# Tuning a nanobody against the FKBP-type domain of trigger factor

The nanobody covered a largely hydrophobic patch of strands and helix, together with the loops around it, on the FKBP-type PPIase domain of trigger factor from Solibacter usitatus. Its CDR3 reached into the patch, CDR1 lay along one strand, and CDR2 mainly met a neighboring loop.

Target sequence: GDFAVVSLESLEGVSGDPVKTDEMQLEIGAKETFEAFNENLRGLSPGDEKDFEVEYPADYGSEKLAGRKVKFHAVVKGLRKKELP

Starting nanobody (VHH): EVQLVESGGGVVQPGRSLRLSCAASGFPFSEYIMHWVRQAPGKGLEWIGNIDFFGGTNYNPSLKSLVTISRDDSTNTLYLQMNSLRAEDTAIYYCARANYNLFTPPRPGGLFDYWGKGTLVTVSS

Co-folded model of the target and the binder:
Amino acid sequence: GDFAVVSLESLEGVSGDPVKTDEMQLEIGAKETFEAFNENLRGLSPGDEKDFEVEYPADYGSEKLAGRKVKFHAVVKGLRKKELP
Amino acid sequence: EVQLVESGGGVVQPGRSLRLSCAASGFPFSEYIMHWVRQAPGKGLEWIGNIDFFGGTNYNPSLKSLVTISRDDSTNTLYLQMNSLRAEDTAIYYCARANYNLFTPPRPGGLFDYWGKGTLVTVSS
């Protein structure tokens, strides 16, 4: 239920140059989330790092990721309480 | 609340260029794939293209040579540059937010969960 604030950097699997993001929010355990993120980020604390693969579907809207198995280096930057609507 | 507001439309002569803007608020803009879509009078929606959270773009092949999509995450603004405008480019132009992000797969049903109100571009001699 809570949100993790993470940064990601691709290590393998993208086309062309590696991709990297700054501080993005992920709801831990959400059903719509790729299970690779849920499995690998569950239980981590701020400052923890982990490498894992995510498989993206061929119809994904980012050419760098579409149809690829991408290995990410993730750094957990923080945790945030889920805000109710 | 999520808001998307297009601007920059108007009447323009054929052969001219025009830049449209989409101001985004109420969500973490940098985390989303953003799209431009248009609807000409009496026609269905036509996808123009998108820009992902890394700045990579994909375009409708029929429009690829005429348009450029960019984003400025520091100002939460999406742009559409259109060149060599023609009468058939007359349309309402919408920005739209993908219904998924880096952490989620595309969902069945609709491609977008939020739309702007649109901005009208009229190409007229």

All structures and outcomes here were computed, and nothing was measured in a laboratory. Each step made one or more replacements in the baseline, the best design up to that point. Residues are numbered sequentially along each chain, without an antibody numbering scheme.

## Step 1: T104L

T104 in CDR3 rested against target E32. With leucine there, predicted binding was weaker, and the complex could not be modelled reliably. A larger, purely hydrophobic side chain may have been a poor neighbor for the acidic loop residue.

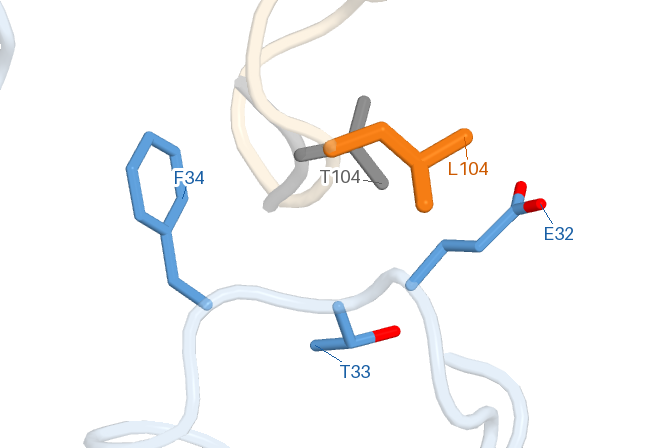
T104L near target E32, T33 and F34, with the old side chain gray, the new one orange and target residues blue. The close-ups each come from a single predicted structure, whose polar contacts are dashed; some don't hold up in repeat predictions, and the text doesn't count them.

## Step 2: F54V/P105L

F54 in CDR2 lay against target V19 and L65, while P105 in CDR3 touched target F34. The pair weakened predicted binding. V54 kept V19 but traded L65 for target K64, and binder F53 lost target Y60. L105 touched target F34 and P57 and formed a backbone hydrogen bond with E32. Poorer CDR2 packing may have outweighed these additions, though either replacement could have been responsible.

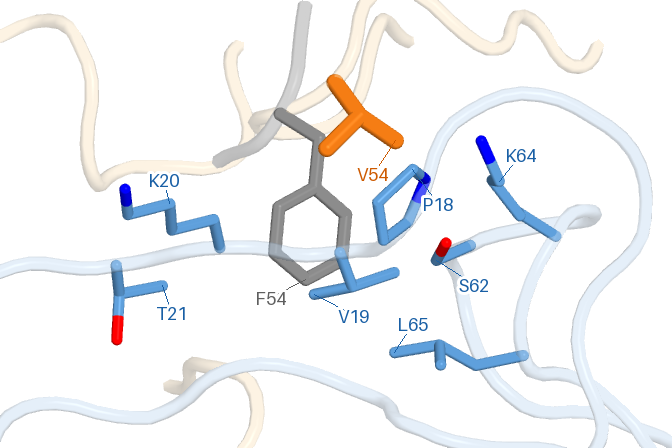
F54V among target V19, K64, L65 and their neighbors.

## Step 3: D52T/F103L

D52 in CDR2 hydrogen-bonded to target S62. F103 in CDR3 sat among target V6, L8, M24, L26 and F37, its backbone bonded to that of F34. Predicted binding became much weaker, and no dependable arrangement of the complex emerged. The pair probably disturbed a polar anchor, the hydrophobic center, or both.

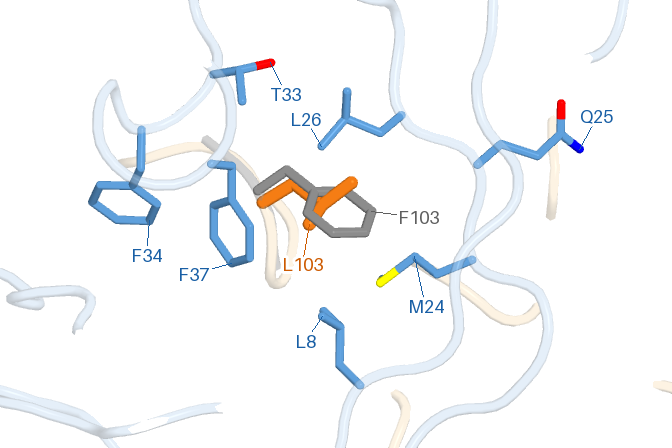
F103L facing target L8, M24, L26, F34 and F37.

## Step 4: T57R/N58S

In CDR2, T57 had no consistent target contact, and N58 hydrogen-bonded to the backbone of target G61. Predicted binding was essentially unchanged, so the starting design remained the baseline. R57 only grazed target E63, while S58 touched it and hydrogen-bonded to it. One polar contact seemed to have substituted for another.

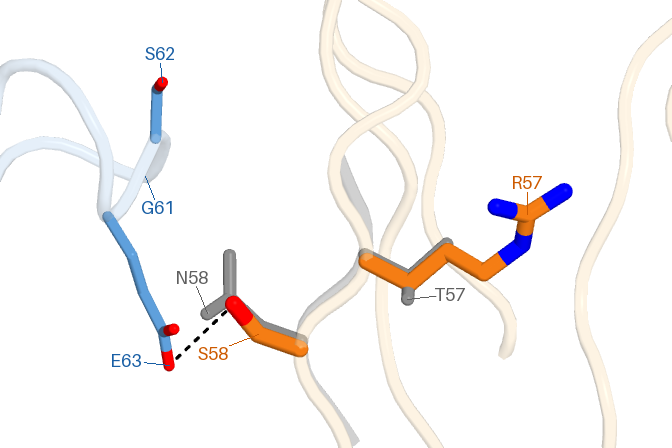
T57R/N58S beside target G61, S62 and E63.

## Step 5: F54L

This replacement put an aliphatic side chain in place of the CDR2 ring touching target V19 and L65. The result was weaker predicted binding. L54 reached only V19, although binder N58 gained contact with target E63. Like valine, leucine apparently could not span the hydrophobic surface that phenylalanine covered.

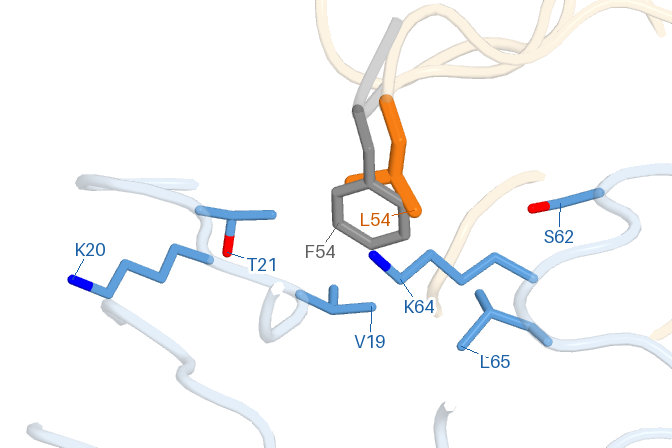
F54L with target V19, T21, S62 and L65 nearby.

## Step 6: F54Y/Y100L

Binder F54, next to target V19 and L65, gained a hydroxyl. Y100 in CDR3, which leaned on target Y60 and hydrogen-bonded to the G61 backbone, became leucine. Together they made predicted binding much weaker and left the nanobody's placement uncertain. Leucine could not supply the side-chain hydrogen bond, and a hydroxyl may have suited the surroundings of position 54 poorly, but the two effects were not separated.

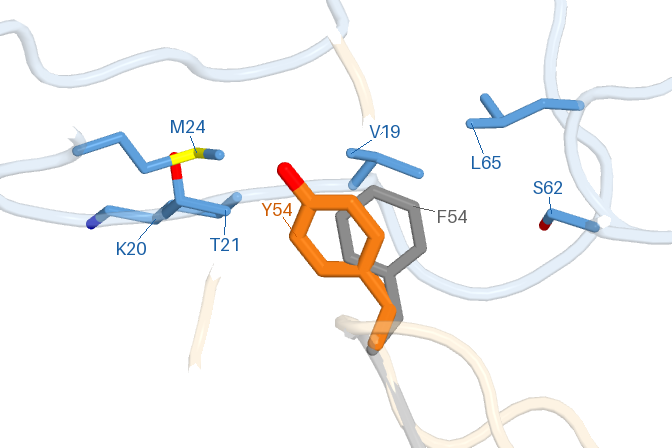
F54Y near target V19, T21, M24 and L65.

## Step 7: Y100G

Glycine removed the entire side chain with which binder Y100 met target Y60 and G61. Predicted binding came out weaker, with no trustworthy model of the contacts. Loss of the ring and its hydroxyl was a likely cause, perhaps compounded by a more flexible CDR3.

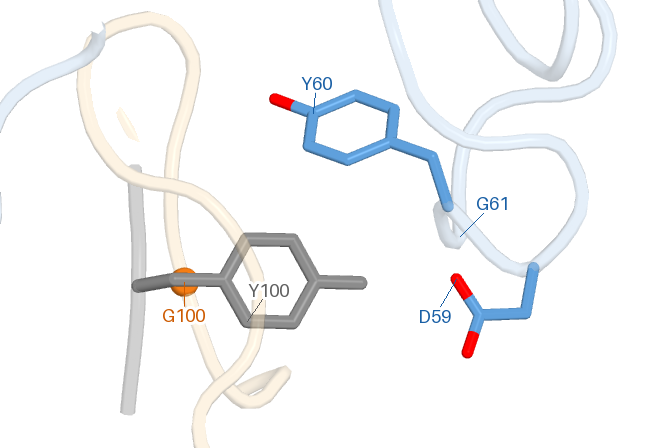
Y100G beside target D59, Y60 and G61.

## Step 8: E31W/N58Y

E31 in CDR1 touched target M24 and hydrogen-bonded to the Q25 backbone, while N58 in CDR2 bonded to the target G61 backbone. Aromatic residues at both sites gave weaker predicted binding. W31 lay against M24 and Q25 without the hydrogen bond. Y58 touched target S62 and E63 and bonded to the E63 and K64 backbones. The new contacts may not have repaid the loss of the original bonds, though neither replacement was tested alone.

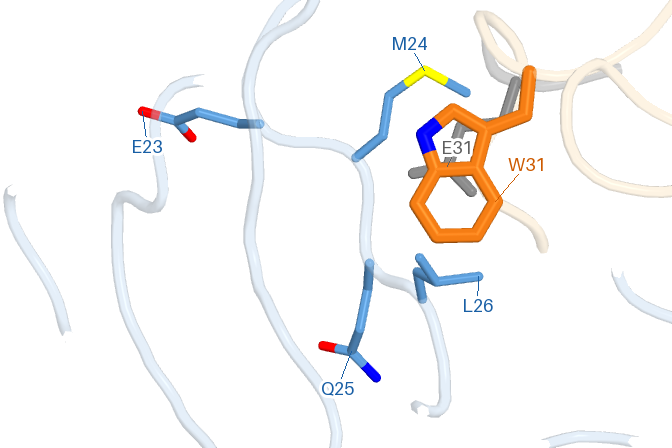
E31W along target E23, M24, Q25 and L26.

## Step 9: F54H

Histidine offered a smaller, more polar ring where binder F54 met target V19 and L65. Predicted binding weakened, and the binding geometry was unresolved. As with valine and leucine, the result suggested that this spot preferred a large nonpolar ring.

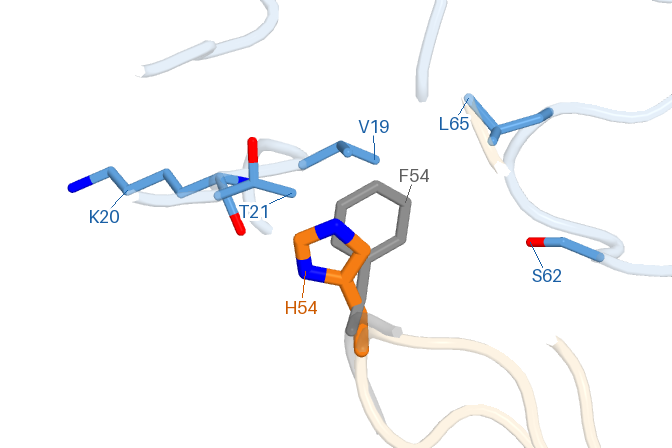
F54H near target V19, T21, S62 and L65.

## Step 10: S30R

S30 in CDR1 only brushed target M24. Arginine made predicted binding stronger, and S30R entered the baseline. R30 hydrogen-bonded to the backbones of target D22 and E23. Its length probably let it reach carbonyls that serine could not, and its positive charge may have suited this acidic loop.

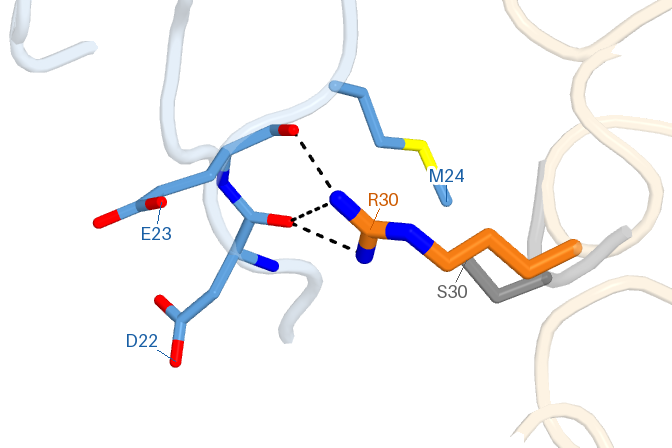
S30R beside target D22, E23 and M24.

## Step 11: E31Q

Binder E31, touching target M24 and bonded to the Q25 backbone, was changed to its neutral amide counterpart. Predicted binding stayed about the same, and the baseline kept glutamate. Q31 made the same contacts, which suggested that the negative charge mattered little.

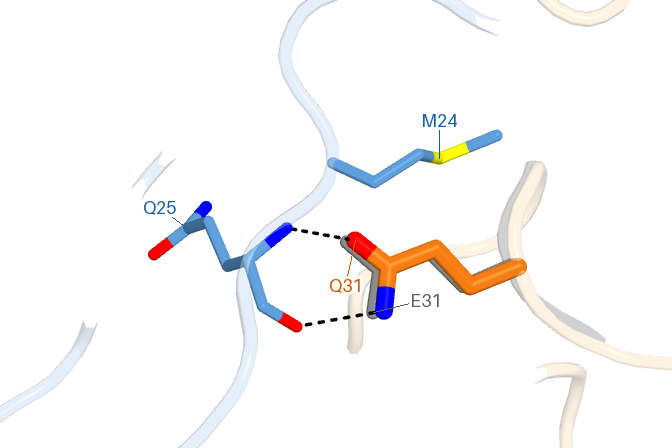
E31Q against target M24 and Q25.

## Step 12: Y100F

This step removed only the hydroxyl from binder Y100, the residue lying on target Y60 and bonded to the G61 backbone. Predicted binding was much weaker. F100 touched both residues but formed no hydrogen bond, while binder L102 picked up contact with target M24. The missing bond was the likely cause, although the contacts did not explain why phenylalanine cost more than glycine had.

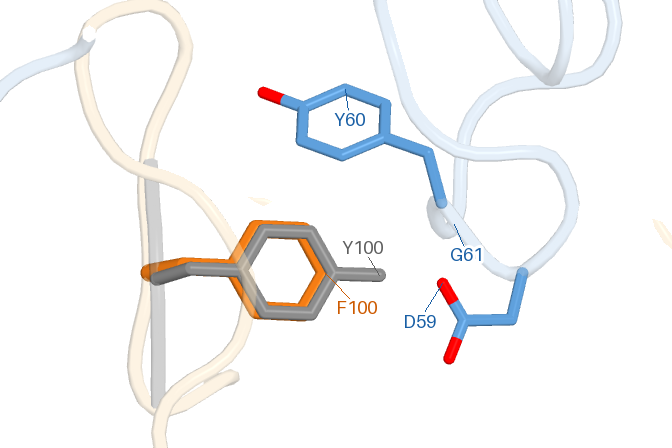
Y100F next to target D59, Y60 and G61.

## Step 13: L102F

In the S30R baseline, L102 of CDR3 touched target L8, and its backbone hydrogen-bonded to target Y56. Phenylalanine strengthened predicted binding and was carried forward. F102 contacted target L8, T21, M24, F37 and F72, with backbone bonds to Y56 and Y60. Binder E31 and F53 also gained packing against target Q25 and L65, respectively. The ring appeared to fill hydrophobic space that leucine had left open.

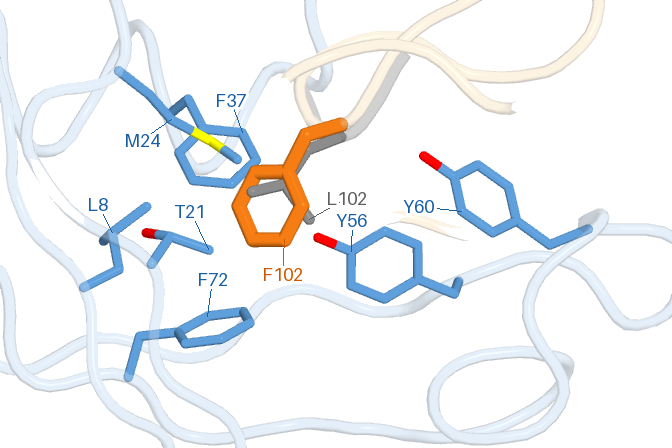
L102F among target L8, T21, M24, F37, Y56, Y60 and F72.

## Step 14: E31Q/F103W

Binder E31 lay against target M24 and Q25, and F103 occupied the patch formed by target V6, L8, M24, L26 and F37. Stronger predicted binding followed, and both replacements joined the baseline.

W103 kept the old ring's contacts, added packing against target Q25 and hydrogen-bonded to its backbone. Q31 retained M24 and its own Q25 backbone bond. Elsewhere, binder F53 lost target L65, and binder F102 lost target F37 and its bond to Y60. Because E31Q alone had been neutral on an earlier baseline, tryptophan was the likelier source of the gain, offering a broader ring and an NH donor.

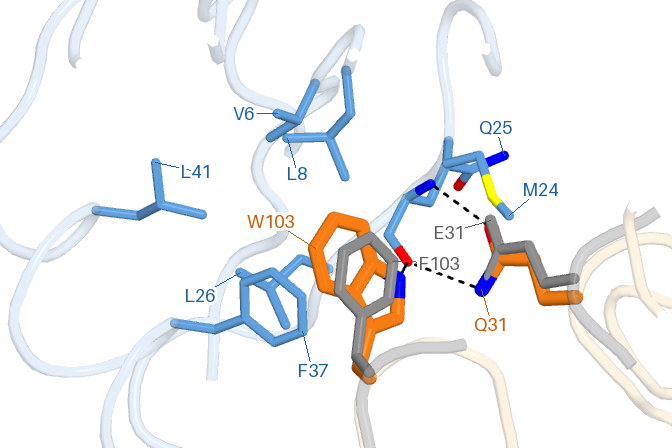
E31Q/F103W with target V6, L8, M24, Q25, L26, F37 and L41.

## Step 15: N101V

N101 in CDR3 hydrogen-bonded to target Y60 through its backbone. Valine left predicted binding much weaker, even though that bond survived. Binder W103 lost target V6 and L8, and binder R30 lost its bond to target E23, while binder F53 and F102 regained some contacts. The direct contact did not explain the drop. Possibly the β-branched valine altered the shape of CDR3.

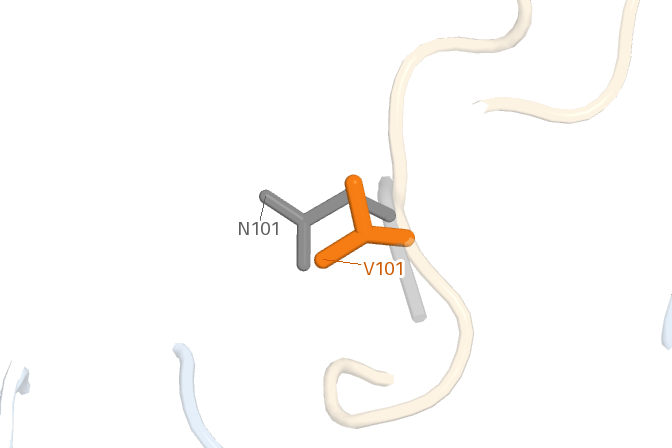
N101V, with no target residue close enough to be drawn.

## Step 16: F102I/W103F

Binder F102 touched target L8, T21 and M24, while W103 covered the hydrophobic patch and bonded to the target Q25 backbone. Shrinking both weakened predicted binding. I102 packed only against L8, with a backbone bond to target Y56, and F103 lacked the L8 contact and the Q25 bond. Contacts also shifted elsewhere, but poorer filling of the patch seemed the simplest explanation for the pair's effect.

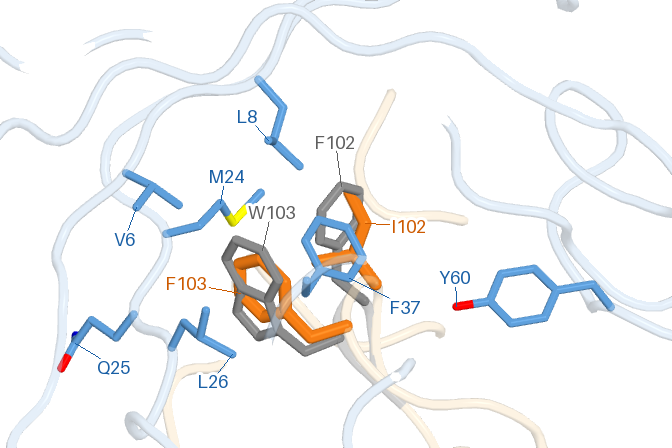
F102I/W103F facing target V6, L8, M24, Q25, L26, F37 and Y60.

## Step 17: D52T

D52 in CDR2, which touched and hydrogen-bonded to target S62, was now replaced on its own. Predicted binding was much weaker than for the baseline. T52 still touched S62 but made no hydrogen bond, and binder N50 lost its bond to the target G61 backbone. The carboxylate probably held together a small polar network, whose loss may also have contributed in step 3.

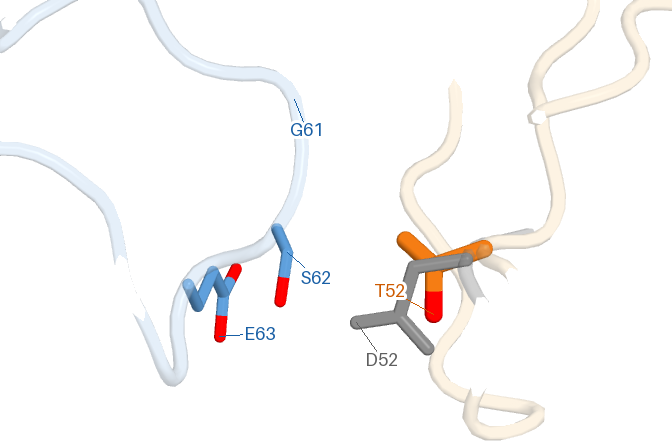
D52T beside target G61, S62 and E63.

## Step 18: Y100A

Alanine left only a methyl group where binder Y100 had met target Y60 and the G61 backbone. This gave weaker predicted binding. A100 scarcely reached Y60, although binder P106 gained contact with target D59. Every replacement tried at position 100 lacked the hydroxyl, consistent with a need for its hydrogen bond.

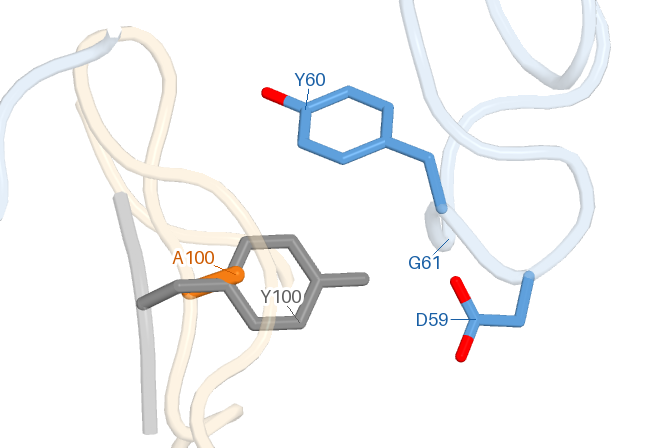
Y100A near target D59, Y60 and G61.

## The final design: S30R/E31Q/L102F/F103W

The baseline set in step 14 was the best design overall. Its predicted binding was much stronger than that of the starting nanobody, and its interface was modelled with confidence.

Final sequence: EVQLVESGGGVVQPGRSLRLSCAASGFPFRQYIMHWVRQAPGKGLEWIGNIDFFGGTNYNPSLKSLVTISRDDSTNTLYLQMNSLRAEDTAIYYCARANYNFWTPPRPGGLFDYWGKGTLVTVSS

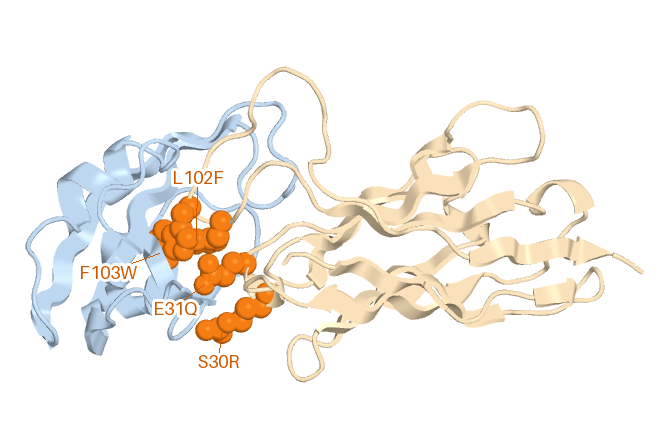
The whole final complex, with the target pale blue, the binder pale orange and side chains that differ from the start as orange spheres.

## What this target wants from a binder

The predictions favored large aromatic residues in CDR3 over the target's hydrophobic patch. Phenylalanine suited binder position 102, against target L8, T21 and M24. Tryptophan suited position 103, where it combined broad packing with a hydrogen bond to the target Q25 backbone. In CDR2, phenylalanine at 54 best spanned target V19 and L65.

Around that center, the predictions favored specific hydrogen bonds: binder Y100 to the target G61 backbone, binder D52 to target S62, and binder R30 to the backbones of target D22 and E23. Position 31 accepted glutamate or glutamine, and T57R/N58S was tolerated.

The replacements to avoid, by these predictions, were above all Y100F, D52T and N101V, each of which changed side-chain size only modestly. Also disfavored were smaller or more polar residues at 54, truncation at 100, shrinking 102 and 103 together, leucine at 104 and the bulky pair E31W/N58Y.